# A minibinder against EXLDI protein

Target, EXLDI protein: MSGSTEFEEVRVEIERDGKPVVVAFQGRRLSRVAYVREGRETVYRAYATPKDKIAVTKRSAVAWQASAHLNEETWADIANGNEWWQPTYALFVADTWEELRTQLDAEIVTKLQGKAEPVPVEHLDL

Starting binder, 75 residues: SSPEEKKEAEKEELEDKMNGLARMVKKGEVSPKVVPGSPLNKKVLSLMSQGDYESALKVPPLLMKEINAAIKAQQ

The two are predicted to dock like this:
Amino acid sequence: MSGSTEFEEVRVEIERDGKPVVVAFQGRRLSRVAYVREGRETVYRAYATPKDKIAVTKRSAVAWQASAHLNEETWADIANGNEWWQPTYALFVADTWEELRTQLDAEIVTKLQGKAEPVPVEHLDL
Amino acid sequence: SSPEEKKEAEKEELEDKMNGLARMVKKGEVSPKVVPGSPLNKKVLSLMSQGDYESALKVPPLLMKEINAAIKAQQ
Repeated sequence: MSGSTEFEEVRVEIERDGKPVVVAFQGRRLSRVAYVREGRETVYRAYATPKDKIAVTKRSAVAWQASAHLNEETWADIANGNEWWQPTYALFVADTWEELRTQLDAEIVTKLQGKAEPVPVEHLDL
Repeated sequence: SSPEEKKEAEKEELEDKMNGLARMVKKGEVSPKVVPGSPLNKKVLSLMSQGDYESALKVPPLLMKEINAAIKAQQ
């Protein structure tokens, strides 16, 4: 699986001053990292922009497939105003992967960069 | 886009619909007991656990119809 070869419009809902805002930019897909923890899935997507920046979108939301055990207690918890289930979004922009490490977990940035810059495969005739 | 990207997009669309349902429950528009008791909700979760998001996306409109009917019956 490789990234995109074209720029496309990327739309991201983010929060500014406690309010939702949709931002948009032209991005070419570079890589993706995802994990599930405590019933939530977090997905990071890295993009190259026309001005040679790296943009990373972050989406964290309930991993409904991993939460197949959702029951009356869980839904009652939602009804009682707990917001653990609400999705969150963020956008990070930097000139370099190293700069991104000051904004994001360094391990995540390392994975995003590694998938964006794959090591060439040498096929051995064994 | 690739088949893997399409599946990912379908999964996120489905999750957004489920989060919309959770929002309705938080606002008091839907009883927290209606959703877990619905066979359609169990079907959605089952299909999602199998990774069949395309089929799962066909269920939320039916679930919303069931929920709206339950709301009307309580009036």

The target site has a charged patch, where strands present R29, R32, R45 and R59 along with E41, and a largely nonpolar surface built around W64, W75, I78 and W85. Binder helix 1 spans both, while helix 2 meets target W75 and helix 3 meets target W64.

All structures and binding effects here come from computation, not experiment. Each variant mutates the binder and is compared with the parent, the best design so far.

## Helix 1 and its neighboring helices

Is the binder improved by E15S/P32N? In helix 1, E15 forms a salt bridge with target R59 and touches target W64, but lies near the like charge of target E41. In helix 2, P32 rests on target W75, A76 and A79.

It appears so: predicted binding is far better. S15 hydrogen-bonds to target R59, and N32 keeps the proline's partners. Serine plausibly removes a repulsion while still engaging the arginine, though either mutation may contribute. This variant becomes the parent.

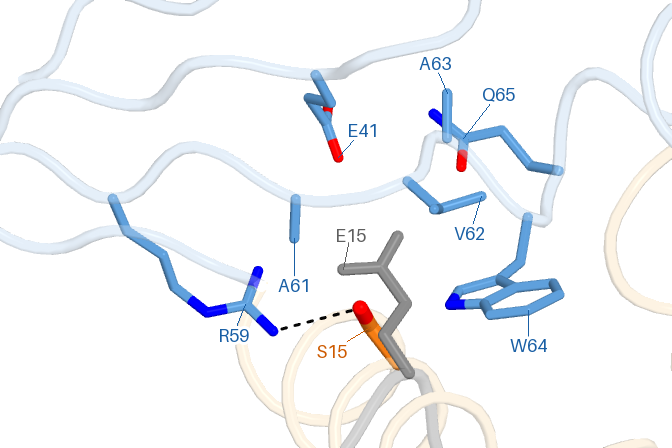
E15S, with the old side chain in gray, the new one in orange, and target residues including E41, R59 and W64 in blue. Dashes in these pictures mark polar contacts in a single prediction; the text follows the consensus of the predictions, so the two can differ.

If we swap in S15M/L45F, does the binder hold on any differently? S15 hydrogen-bonds to target R59, and L45 in helix 3 lies against target W64 and L70.

Yes, its predicted hold is far weaker. The variant cannot be placed reliably, so contacts offer no explanation. Methionine lacks serine's hydroxyl and phenylalanine needs more room than leucine, and either could matter.

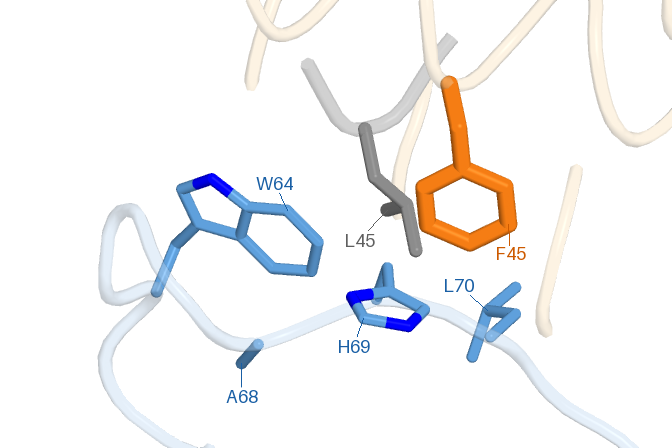
L45F beside target W64, A68, H69 and L70.

True or false: V35L/S49N would favor binding? V35 in helix 2 sits on target W75, while S49 in helix 3 only grazes target Q65 and S67.

False; it is predicted to disfavor binding strongly. L35 still meets target W75, but binder L21 loses that ring, and N49 finds no lasting partner. The longer leucine may disturb the packing around the tryptophan.

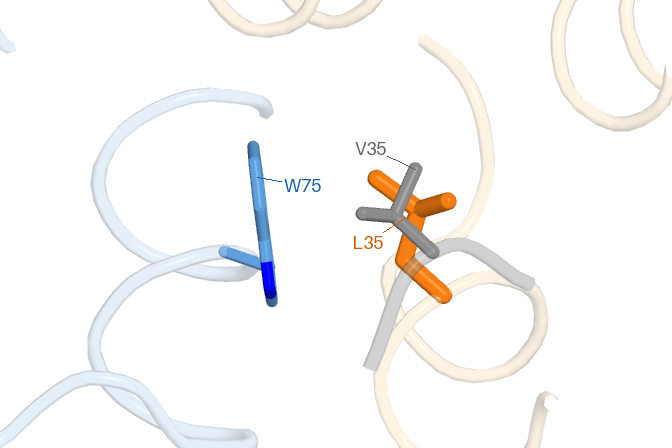
V35L beside target W75.

## The two ends of the site

Does binding go down after E5K/E8K? These glutamates, early in helix 1, form salt bridges with target R29 and R32, respectively.

Yes, predicted binding falls sharply, and no dependable arrangement of the complex emerges. The likely cause is that positive lysines now face positive arginines, turning attraction into repulsion.

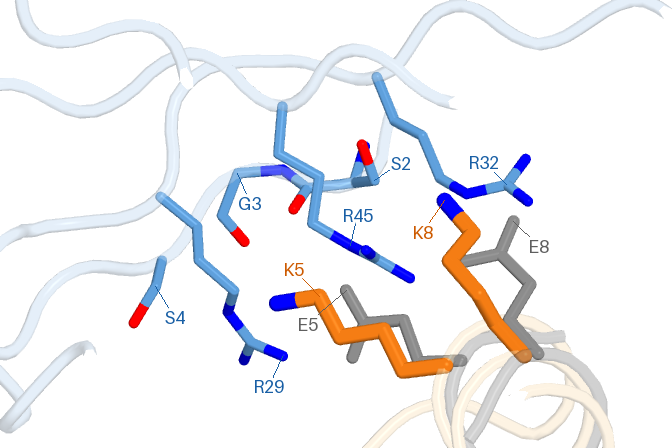
E5K/E8K laid onto the parent's pose, near target R29, R32 and R45.

Would K26A/P36V be preferred over the parent? K26, at the other end of helix 1, leans on target W85, and P36 in helix 2 touches target E72 and W75.

Yes, it is predicted to bind better. Both new residues keep those partners, and binder Y53 in helix 4 gains contact with target Q65. The contacts change too little to explain much, but alanine suits a helix, and replacing proline restores a backbone NH, so the gain may come from helix stability. This variant becomes the parent.

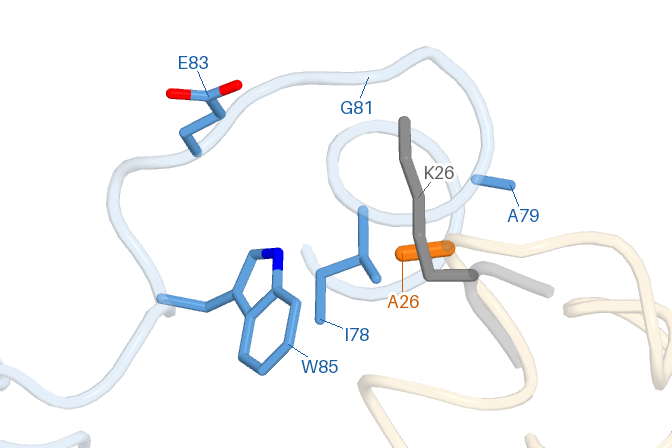
K26A near target I78, A79, E83 and W85.

Is the new parent improved by E8W/V25Y? E8 pairs with target R32, and V25 in helix 1 fits against target W75, I78 and A79.

It appears not; computed binding is much worse. W8 spreads over target R32, A34, E41 and V43 but cannot form a salt bridge, and Y25 loses target I78. The added surface probably fails to replace the charge pairing and the compact fit.

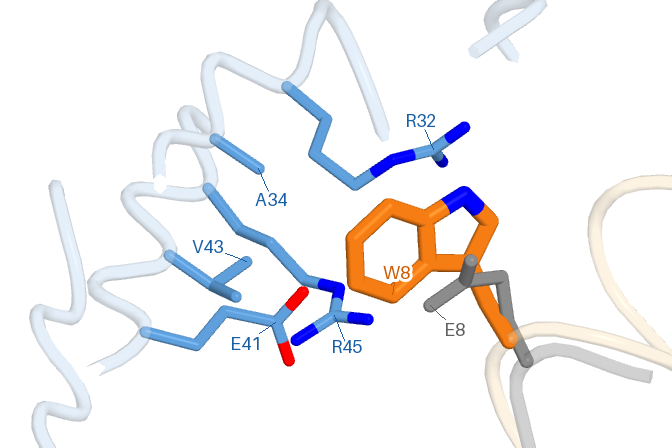
E8W among target R32, A34, E41, V43 and R45.

## Along the middle of helix 1

If we swap in M18Y/M48L, does the grip change? M18 in helix 1 and M48 in helix 3 both touch target W64, and M48 also reaches target Q65.

Yes, the modelled grip is far weaker. Y18 extends from target W64 to L70 and W75, whereas L48 retains only target Q65. Flexible methionines may fit around the tryptophan better than a rigid ring or a branched chain.

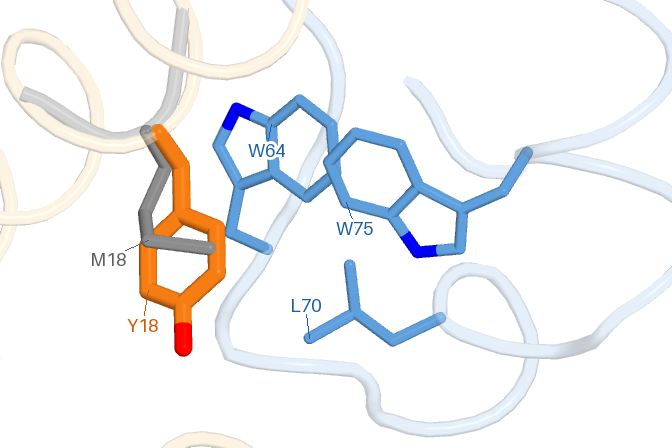
M18Y beside target W64, L70 and W75.

True or false: L14I/K58E would favor binding? Neither L14 in helix 1 nor K58 in helix 4 makes lasting contact with the target.

False; predicted binding is about the same. Both replacements stay off the interface, which probably explains why even a charge reversal is tolerated. The parent is kept.

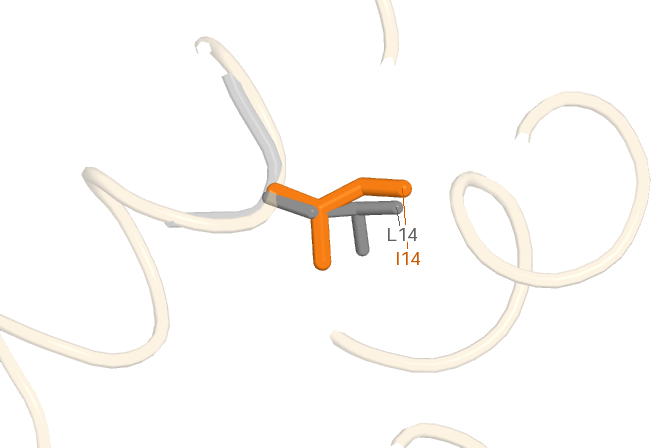
L14I, with no target residue near enough to be drawn.

Does binding go down after K11I/V25L? K11 in helix 1 forms a salt bridge with target E41 while lying near the positive target R32. V25 touches target W75, I78 and A79.

Yes, it is predicted to go down. I11 only brushes target E41 and Q65. L25 keeps the valine's partners, but neighboring A26 loses target W85. The missing salt bridge, the extra bulk at position 25, or both may be responsible.

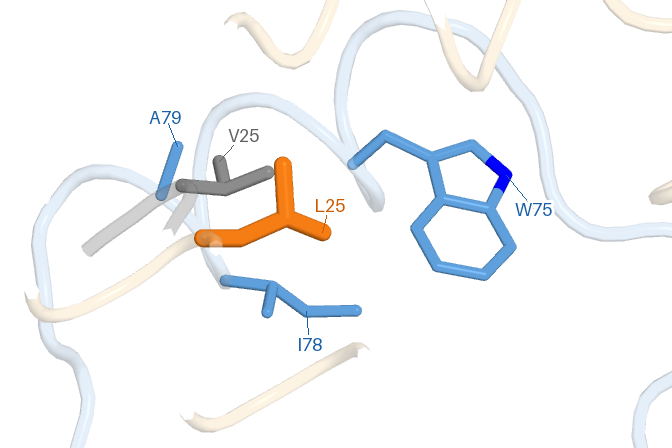
V25L beside target W75, I78 and A79.

Would S15E/N19F be preferred for engaging the target? S15 hydrogen-bonds to target R59. One turn along, N19 hydrogen-bonds to target W64 and touches target P87.

No, the parent is expected to bind better. E15 regains its salt bridge with target R59 but again lies near target E41. F19 covers target A61, V62, W64, W85 and P87 at the price of the hydrogen bond. Renewed repulsion and that lost bond plausibly outweigh the wider contact.

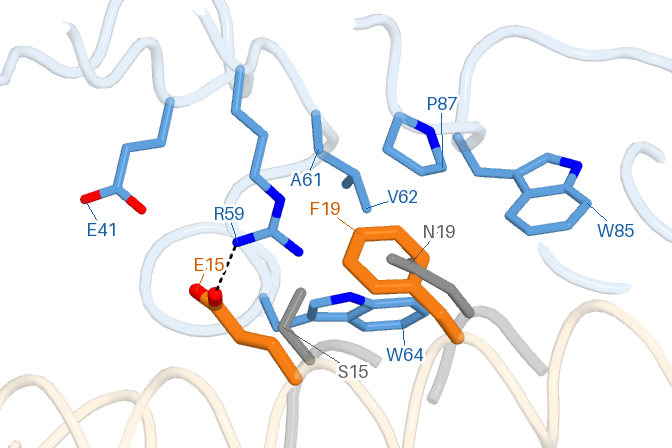
S15E/N19F with target residues including E41, R59, W64, W85 and P87.

## The tryptophan surface and the acidic row

Is the binder improved by N32P/L62S? N32 lies on target W75, A76 and A79, while L62 in helix 4 has no regular target partner.

It appears not; predicted binding worsens. P32 touches the same residues and S62 stays off the interface, so their contacts do not explain the drop. Proline might constrain helix 2, or serine might weaken the binder's own packing.

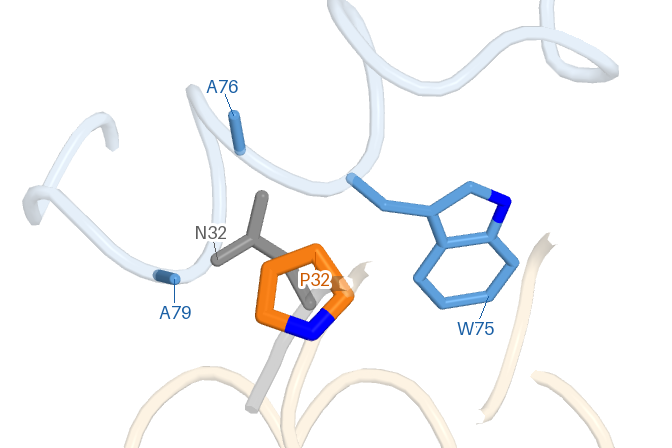
N32P beside target W75, A76 and A79.

If we swap in E8D/A22Y, does the binder hold on differently? E8 pairs with target R32, and A22 in helix 1 nestles among target W64, I78 and W85.

Yes, its computed hold is much poorer, with no trustworthy bound structure. Tyrosine may be too large for the alanine's space, and aspartate, though still negative, has less reach than glutamate.

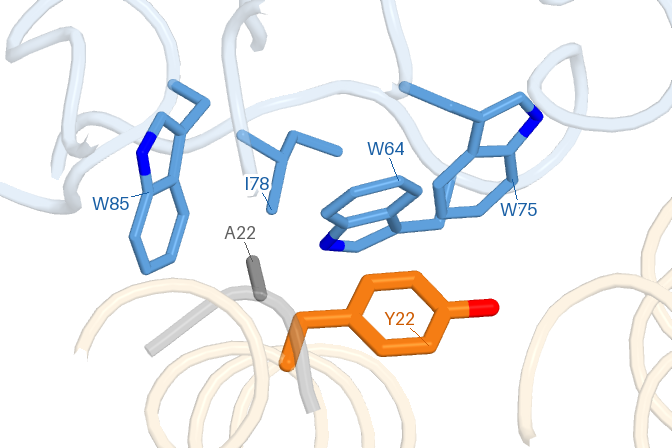
A22Y among target W64, W75, I78 and W85.

True or false: D16E/N32D would favor binding? D16 in helix 1 forms a salt bridge with target R59, and N32 meets target W75, A76 and A79.

False; predicted binding is essentially unaffected, and the parent stays. Both conservative replacements preserve their contacts. Binder E12 loses its salt bridge with target R59, which suggests that this link can be spared, at least while E16 engages the arginine.

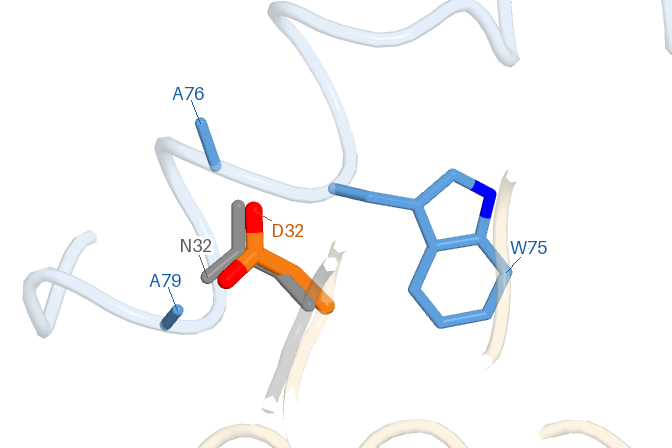
N32D beside target W75, A76 and A79.

Does binding go down after E5W/V25W? E5 pairs with target R29, and V25 sits against target W75, I78 and A79.

Yes, modelled binding drops steeply, and the binder shifts on the target. W5 lies across target R29, S31, R32, R45 and Y47 without a salt bridge, while W25 retains only target W75. A ring too large for the valine's place could drive the shift, with the lost charge adding to the cost.

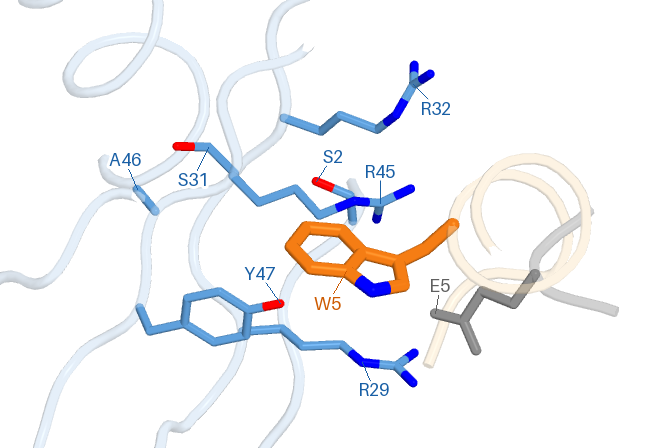
E5W near target R29, S31, R32, R45 and Y47.

## The charged patch and its nonpolar neighbors

Would E12Y/M48S be preferred over the parent? E12 in helix 1 forms salt bridges with target R45 and R59, and M48 rests on target W64 and Q65.

No, the parent is predicted to bind far better. Y12 hydrogen-bonds to target R32 and touches target V43, and S48 hydrogen-bonds to the backbone of target Q65. Neither S48 nor binder L45 now touches target W64. The new hydrogen bonds seem a poor exchange for charge pairing and nonpolar cover.

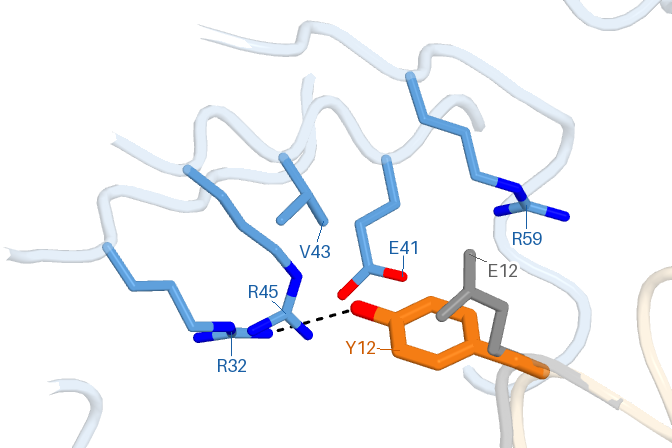
E12Y among target R32, E41, V43, R45 and R59.

Is the binder improved by E5R/M18R? E5 forms a salt bridge with target R29, and M18 lies against target W64.

It appears not; predicted binding worsens greatly. Each arginine touches the same partner, but R5 now meets a like charge and R18 brings charge to a largely nonpolar contact. Either mismatch could account for the loss.

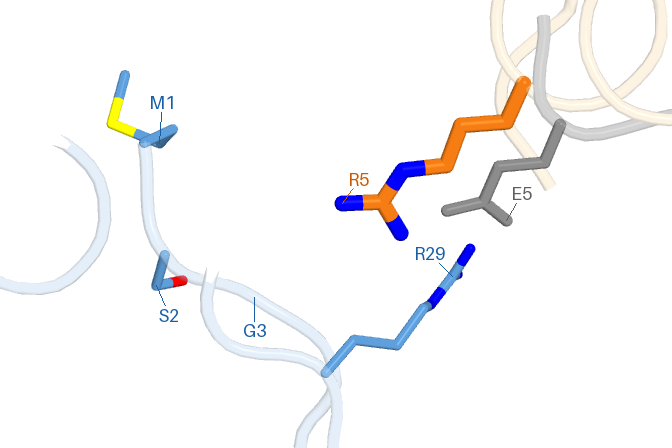
E5R near target M1, S2, G3 and R29.

If we swap in E8S/M18F, does the grip change? E8 has its salt bridge with target R32, and M18 touches target W64.

Yes, the expected grip is far weaker. S8 hydrogen-bonds to target R32, F18 reaches target W64, L70 and W75, and binder K11 loses its salt bridge with target E41. A neutral hydrogen bond may not replace the charge pair, and the ring, like tyrosine earlier, may fit less well than methionine.

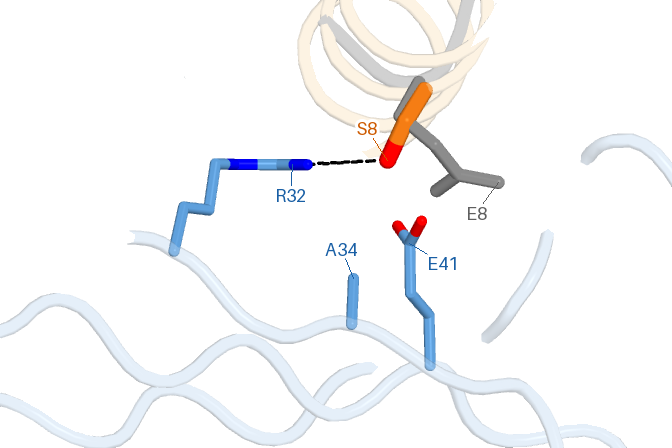
E8S near target R32, A34 and E41, with the parent laid onto the variant's pose.

True or false: K11F/A22R would favor binding? K11 pairs with target E41 near target R32, and A22 is tucked against target W64, I78 and W85.

False; computed binding is far worse, and the binder changes position. F11 meets target A63 and W64, and R22 meets target W75, I78 and W85. Binder M18 and N19 lose their packing and hydrogen bond, respectively, with target W64. As with tyrosine, bulk at position 22 may push helix 1 out of place.

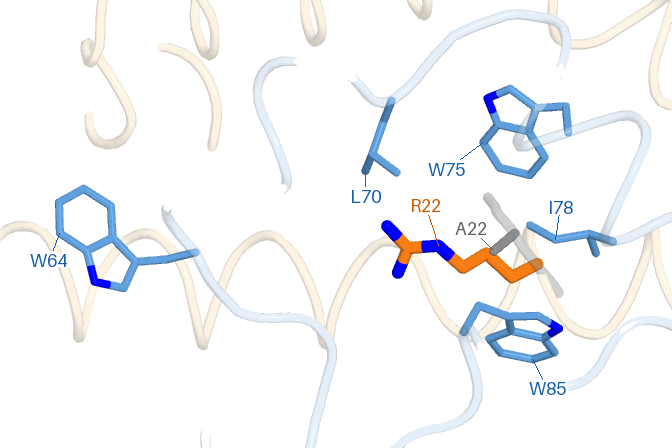
A22R among target W64, L70, W75, I78 and W85.

Does binding go down after K11E/N32P? K11 is near both an opposite charge, target E41, and a like one, target R32. N32 touches target W75, A76 and A79.

Yes, predicted binding declines. E11 trades the salt bridge for likely repulsion from target E41. P32 keeps its partners, but binder A22 loses target I78, as it also does in N32P/L62S. That recurrence suggests a cost from proline, although neither variant isolates it.

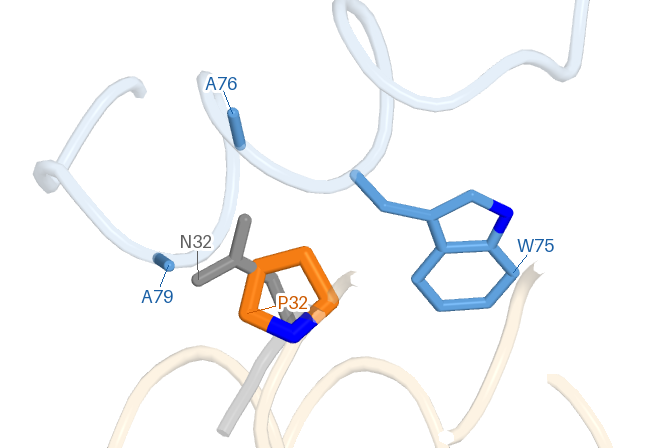
N32P with target W75, A76 and A79.

## What the target wants from a binder

The best design carries E15S/K26A/P32N/P36V. It is predicted to bind far better than the starting binder, and its interface is modelled with confidence.

Best design: SSPEEKKEAEKEELSDKMNGLARMVAKGEVSNKVVVGSPLNKKVLSLMSQGDYESALKVPPLLMKEINAAIKAQQ

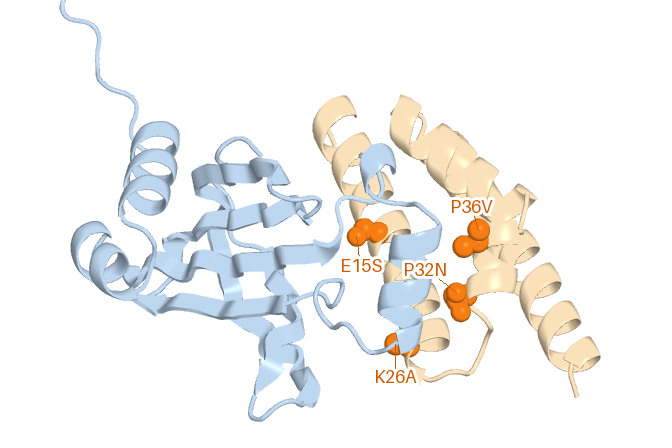
The whole complex, with the target in pale blue, the binder in pale orange, and the side chains of E15S/K26A/P32N/P36V as orange spheres.

Because the mutations come in pairs, preferences at single positions remain inferences. At the charged patch, the predictions favor acidic binder residues at 5, 8, 12 and 16, facing target R29, R32, R45 and R59. Target E41 calls for different neighbors: lysine at binder position 11 to pair with it, and a small, neutral hydrogen-bonding residue such as serine at 15.

On the nonpolar surface, the predictions favor close fit over size. Binder M18, L45 and M48 cover target W64, while binder N19 hydrogen-bonds to it. Small A22 and compact V25 meet target I78, and binder L21, V25 and V35 gather on target W75. In the binder, A26 and V36 are favored together, and position 32 appears to accept asparagine or aspartate.

The predictions argue against removing or reversing the binder's paired charges at 5, 8, 11 and 12, enlarging 22, 25 or 35, placing a ring or a charge at 18, and returning proline to 32. A side chain that touches more of this target does not necessarily improve predicted binding.